Student: What surface does this nanobody cover on its target, an archaeal NUDIX domain-containing protein?

Target sequence: MKFPTYPIPAVAAVIEEQGQVLLVKRGVEPSKGRWSLPGGKIELGEPFKVALQREIREELQVEIEVQNLYAVKEYIEHDEDGAIKWHYIILDFRCKLLSGPPTASSDALEVTWVRPEDLIEMRLTRTTRELLKDKFPS

Starting nanobody: QVQLVESGGGLVQPGGSLRLSCAASGFTFTDYFMNWYRQVPGQGLEWVTSIGARGYADYADSVKGRFTVSRDNPKSTVSLQMNSLKPEDTGVYYCMAEHIENPDLHHWGQGTQVTVSS

The two are predicted to dock like this:
Amino acid sequence: MKFPTYPIPAVAAVIEEQGQVLLVKRGVEPSKGRWSLPGGKIELGEPFKVALQREIREELQVEIEVQNLYAVKEYIEHDEDGAIKWHYIILDFRCKLLSGPPTASSDALEVTWVRPEDLIEMRLTRTTRELLKDKFPS
Amino acid sequence: QVQLVESGGGLVQPGGSLRLSCAASGFTFTDYFMNWYRQVPGQGLEWVTSIGARGYADYADSVKGRFTVSRDNPKSTVSLQMNSLKPEDTGVYYCMAEHIENPDLHHWGQGTQVTVSS
Repeated sequence: MKFPTYPIPAVAAVIEEQGQVLLVKRGVEPSKGRWSLPGGKIELGEPFKVALQREIREELQVEIEVQNLYAVKEYIEHDEDGAIKWHYIILDFRCKLLSGPPTASSDALEVTWVRPEDLIEMRLTRTTRELLKDKFPS
Repeated sequence: QVQLVESGGGLVQPGGSLRLSCAASGFTFTDYFMNWYRQVPGQGLEWVTSIGARGYADYADSVKGRFTVSRDNPKSTVSLQMNSLKPEDTGVYYCMAEHIENPDLHHWGQGTQVTVSS
């Protein structure tokens, strides 16, 4: 596996309805099988709002309105020799669902709405867990 | 001392079934996701299934519909019922406990061999 030689900018969507947040089960590494906010990498030359709309169409087959910045997160992983394996900078945006229902596609294995009390049963990615632990409105 | 001890592996023909078990000790079982991973010789570890403290189960696509994970919290055990086994299911199956609030805190068992062959 070839690891990046520079930080990777990414975007993710916080979509909340009726006190629940929309999560996807990752179908690819890193963290395959863990649940995360939907989103993905920003492509060269791509504005971050456009990137997020594109990723949501690809993963969930829905349209969204990208609203305010919710959080900025960083994921850094080292290999056993201490070298950098992954480095992501993740912009989490609050988003409003404009169409539906979300249907898992592309790199997402499943999609589900999750209540705050049920998050403890979800094997989340670290960055998603940290975001929702502190910022998930009840 | 933390221990995870897998059992139930063996040789089975294609289409057969096995039930794996993992006995846990040395930690508060209900604070952990319980997981099964498998390793095919010459390949990395592959996540197979996870189960949360209240029984929410999650599966890799390759085993969904054929495998069922369960846990018995009073007995501190997790089980994997494996049906309709295929040769590609052959590997060493590892039990892994991952702390729900601190994923860096995790424990691995020693593994049990499952061989699906004629």

Tutor: Numbering each chain sequentially, it covers the target's strand residues K25, R34 and W35, and a helix-and-loop stretch from I120 to R129. All structures and effects here come from computational predictions assessed at the interface, not from measurements.

Student: What do Y56K and E98D do together in the nanobody?

Tutor: They are expected to help, and both are kept. In CDR2, Y56 lies against the target's E121 and M122, whereas lysine only grazes them, and some neighboring contacts with E121 disappear. In CDR3, either acid at 98 forms salt bridges with the target's R34 and R123. The contacts don't explain the gain.

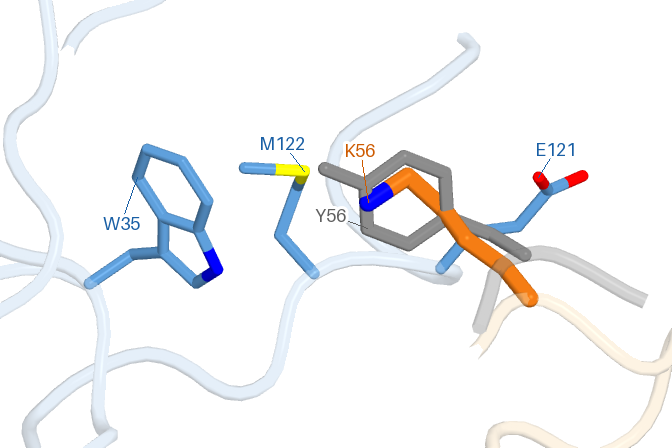
Y56K beside the target's W35, E121 and M122, with the old side chain gray, the new one orange and target residues blue. In every panel, a dashed line is a polar contact in that particular model; the description keeps to bonds found in a majority of the models.

Student: And R54F, in CDR2?

Tutor: The calculation disfavors it. Arginine's salt bridge to the target's E121 gives way to packing against I120 and E121, plus backbone hydrogen bonds. These perhaps cannot make up for losing a polar group beside an acid.

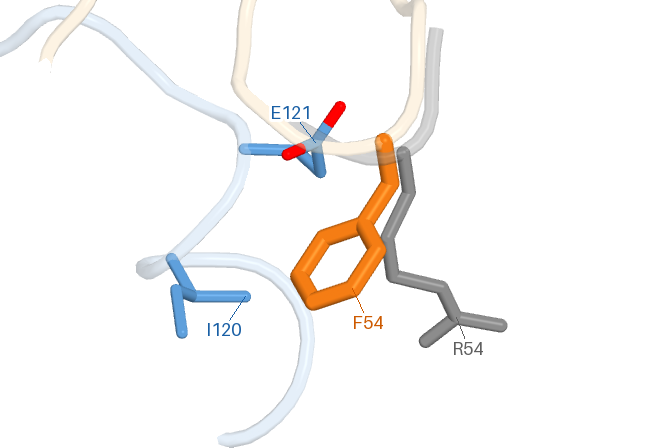
R54F with the target's I120 and E121.

Student: What about D98E with E101A, in CDR3?

Tutor: The prediction is essentially level with the best design so far, so neither is kept. Position 98 retains both salt bridges, and 101 hardly reaches the target as either residue. Acid length at 98 seems to matter little.

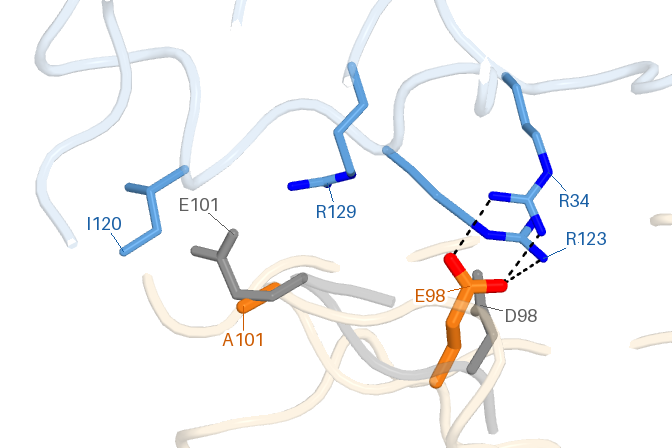
D98E and E101A with the target's R34, I120, R123 and R129.

Student: How does F33D with E101W fare?

Tutor: It is expected to hurt badly, and no reliable complex emerges. In CDR1, F33 rests on the target's E121, M122 and R123. Aspartate would remove that broad surface and put like charges together, though the bulky tryptophan could also be responsible.

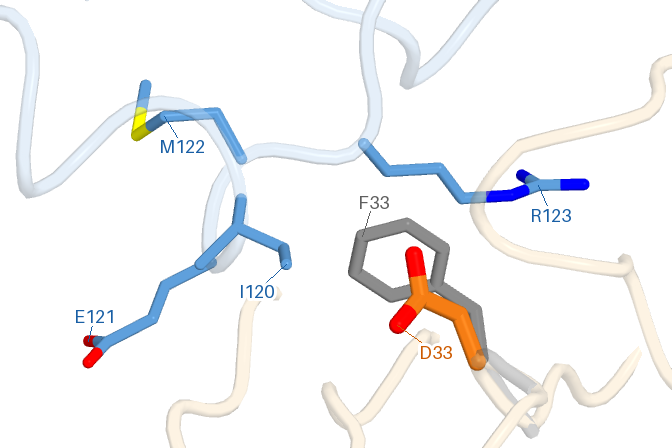
F33D, overlaid on the earlier design's pose, with the target's I120 through R123.

Student: What happens with R54S?

Tutor: The calculation is indifferent, and arginine stays. Serine replaces the salt bridge to the target's E121 with a hydrogen bond, so a small polar group apparently suffices.

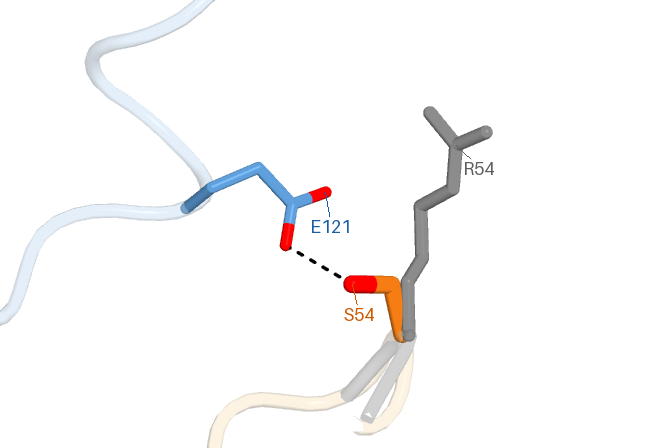
R54S with the target's E121.

Student: And M96Q, at the base of CDR3?

Tutor: It is strongly disfavored. Methionine only brushes the target's R123, and glutamine makes no consistent contact. The nanobody's D58 also stops packing on the target's W35, but that happens with R54S too. Contacts explain little here; methionine may support the nanobody's own structure.

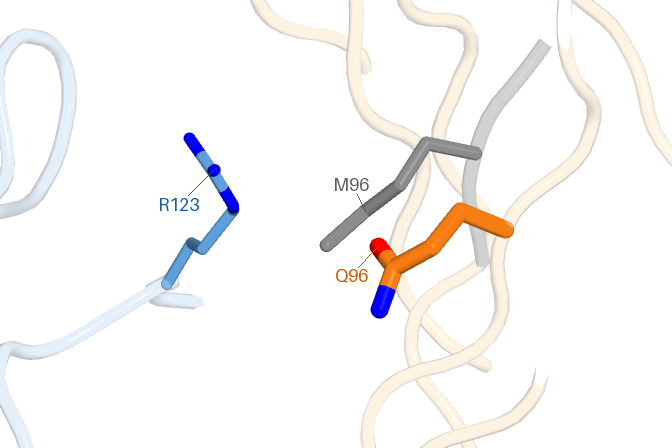
M96Q with the target's R123.

Student: What comes of R54K with P103E?

Tutor: The pair is favored and joins the best design so far. Lysine trades the salt bridge for packing and a backbone hydrogen bond with the target's E121. In CDR3, proline scarcely meets the target, while glutamate lies against R34 and R126 and forms salt bridges with R126 and R129. An acid plausibly suits this arginine cluster.

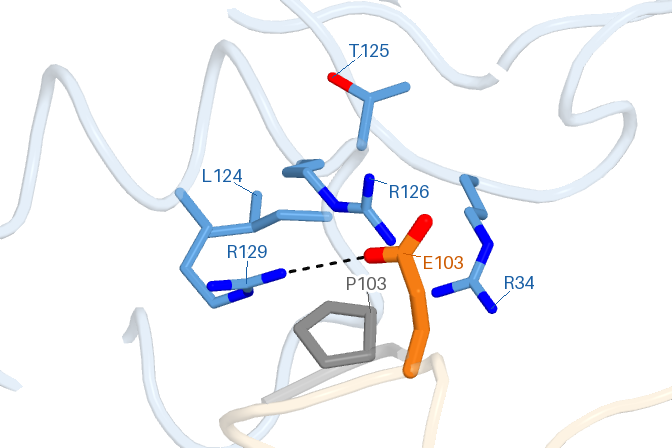
P103E with the target's R34, L124, T125, R126 and R129.

Student: What about D98Y?

Tutor: This mutation is expected to hurt severely, leaving no dependable pose. Aspartate pairs with the target's R34 and R123, and a large neutral ring probably fits poorly and leaves both charges uncompensated.

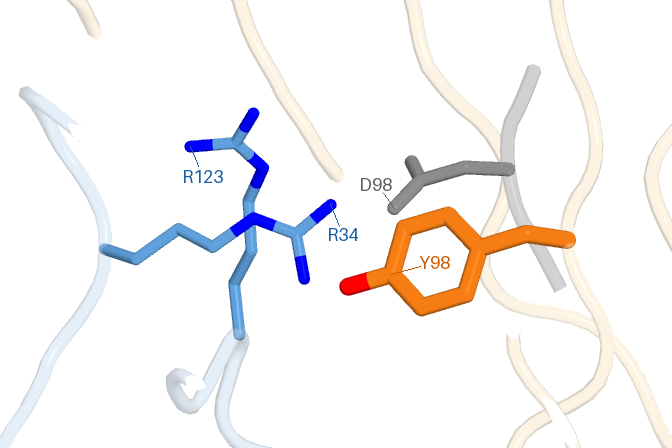
D98Y with the target's R34 and R123.

Student: And E103P, with K54 left in place?

Tutor: It is disfavored. Proline touches the target's R126 but forms neither salt bridge. This mutant isolates position 103, showing that glutamate contributes to the predicted gain.

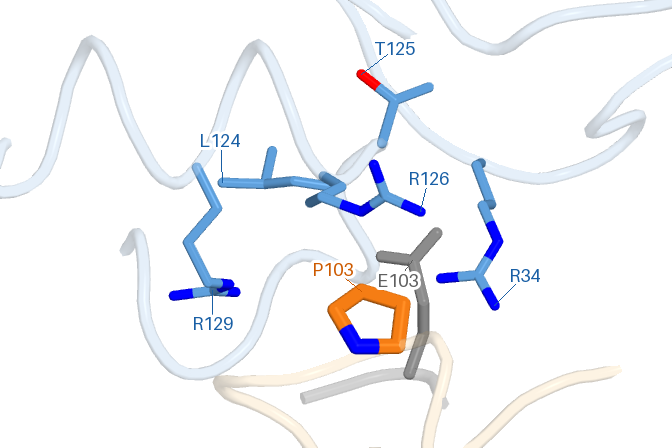
E103P with the target's R34, L124, T125, R126 and R129.

Student: What does D104Y do next door?

Tutor: The calculation strongly disfavors it. Tyrosine packs on the target's R126 and hydrogen bonds to it and to the backbone of I76. However, aspartate's salt bridge to R126 is gone, and the nanobody's E103 swaps R126 for R34. R126 seems to need acidic partners more than extra contact.

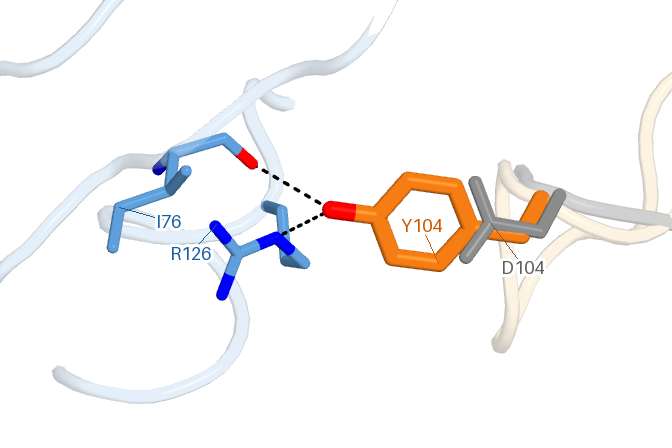
D104Y with the target's I76 and R126.

Student: How about F33I with E103G?

Tutor: Together they are expected to hurt considerably. Of phenylalanine's three target partners, isoleucine keeps only M122, and glycine loses glutamate's salt bridges. The nanobody's S50 and D98 also lose their bonds to the target's R123. Either mutation could contribute.

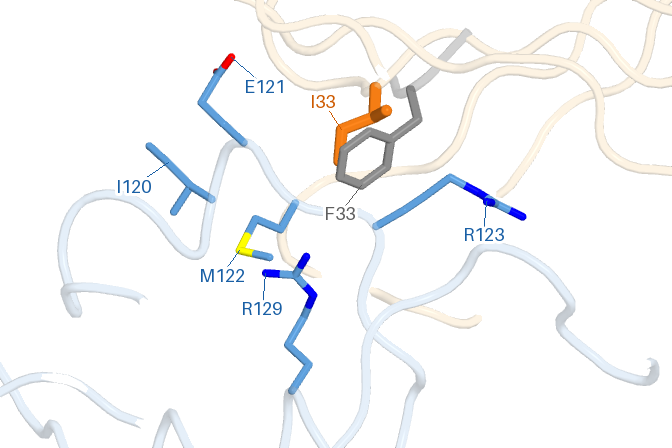
F33I with the target's I120 through R123, and R129.

Student: And K56R?

Tutor: It is expected to help, and it is carried forward. Arginine keeps lysine's packing and backbone hydrogen bond with the target's E121 while also reaching W35 and M122. Its long chain and flat, charged tip probably suit this mix of acidic, aromatic and nonpolar neighbors.

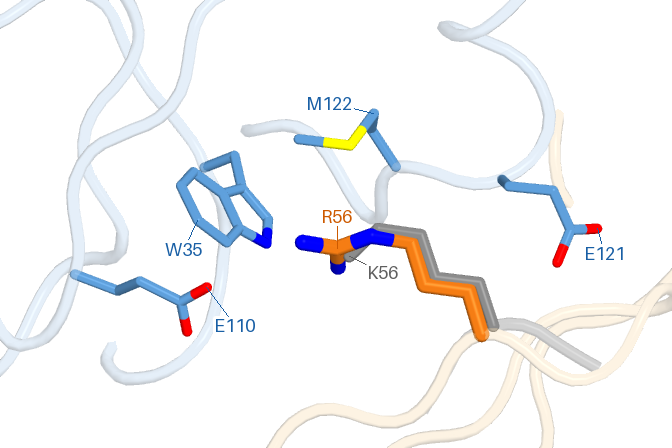
K56R with the target's W35, E110, E121 and M122.

Student: What about D58M with M96W?

Tutor: The pair is heavily disfavored, with no trustworthy placement on the target. In CDR2, D58 forms a salt bridge with the target's K25 and a hydrogen bond with W35, despite sitting near acidic E110. Methionine would give these up, while tryptophan might crowd position 96. The two effects can't be separated.

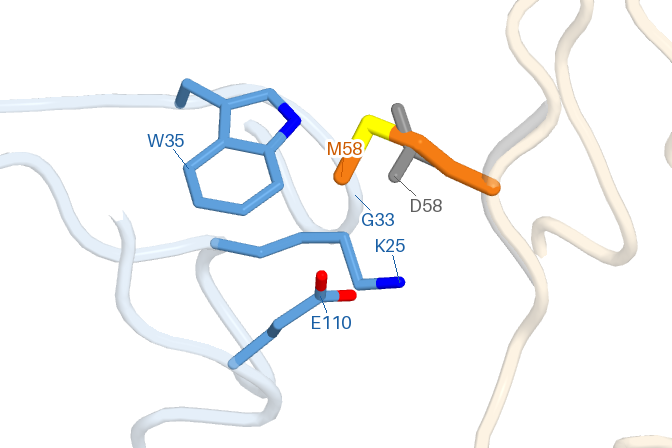
D58M, overlaid on the earlier design's pose, with the target's K25, G33, W35 and E110.

Student: And G52F with R56Y, both in CDR2?

Tutor: They are expected to hurt greatly, and the predicted pose becomes unreliable. Glycine sits just beside the target's E121, and arginine spans W35, E121 and M122. The starting design accommodates Y56, so crowding by F52 is the likelier cause, though no mutant isolates it.

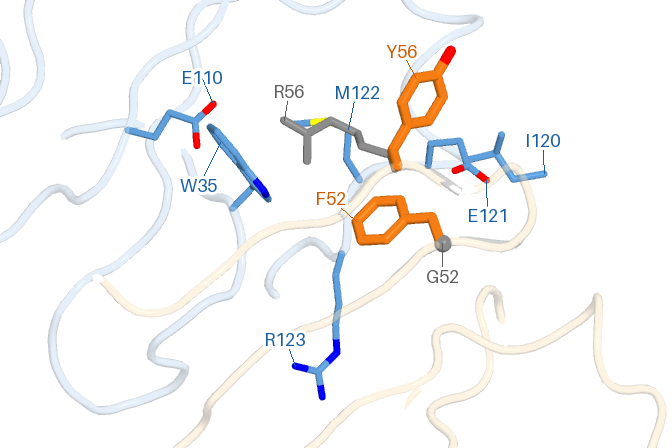
R56Y and G52F, overlaid on the earlier design's pose, with the target's W35, E110 and I120 through R123.

Student: What does R56N do?

Tutor: It is strongly disfavored. Asparagine hydrogen bonds to the target's E121 but no longer reaches W35 or M122, and the nanobody's G55 loses its backbone bond to E121. A short, neutral side chain seems a poor match here.

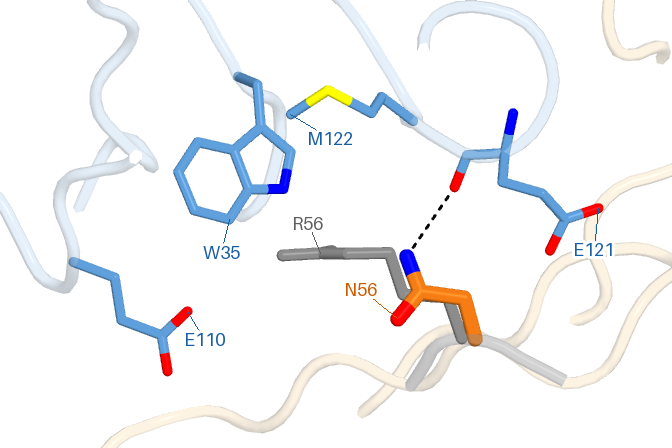
R56N with the target's W35, E110, E121 and M122.

Student: And I100R, in CDR3?

Tutor: It is predicted to be about neutral, so isoleucine stays. Both residues lie against the target's I120, arginine presumably through its hydrocarbon stem.

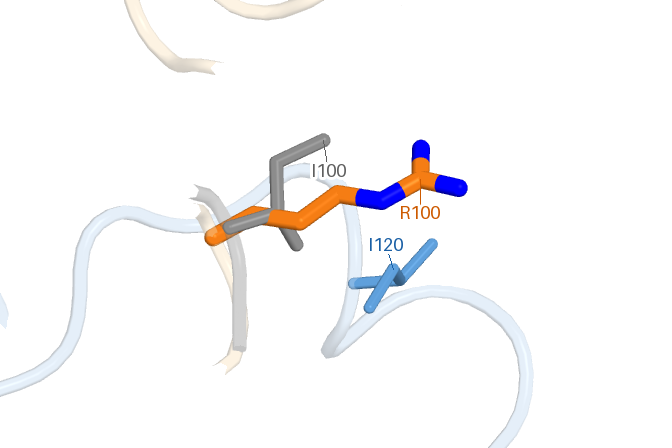
I100R with the target's I120.

Student: Which design comes out best overall?

Tutor: The one with R54K, Y56R, E98D and P103E, which the calculation strongly favors over the start and places confidently on the target.

Final nanobody: QVQLVESGGGLVQPGGSLRLSCAASGFTFTDYFMNWYRQVPGQGLEWVTSIGAKGRADYADSVKGRFTVSRDNPKSTVSLQMNSLKPEDTGVYYCMADHIENEDLHHWGQGTQVTVSS

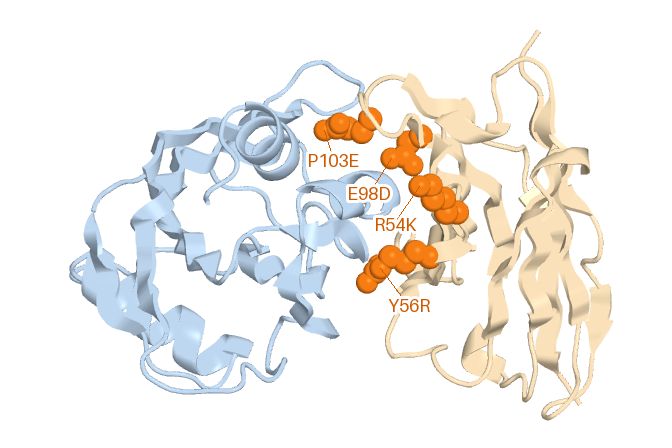
The final complex, with the target pale blue, the nanobody pale orange and side chains differing from the start as orange spheres.

Student: So what does this target want from a binder?

Tutor: The predictions favor acids facing its arginines: aspartate or glutamate at nanobody position 98 for R34 and R123, E103 for R126 and R129, and D104 for R126. Around the target's E121, they favor arginine at 56, reaching W35 and M122, and a polar residue at 54, while the CDR2 backbone supplies hydrogen bonds. Position 100 tolerates either isoleucine or arginine.

They also favor keeping M96 and, on the weaker evidence of paired mutations, aromatic F33, tiny G52, and D58 opposite the target's K25. Avoid tyrosine at 98 or 104, phenylalanine at 54, asparagine at 56 and glutamine at 96.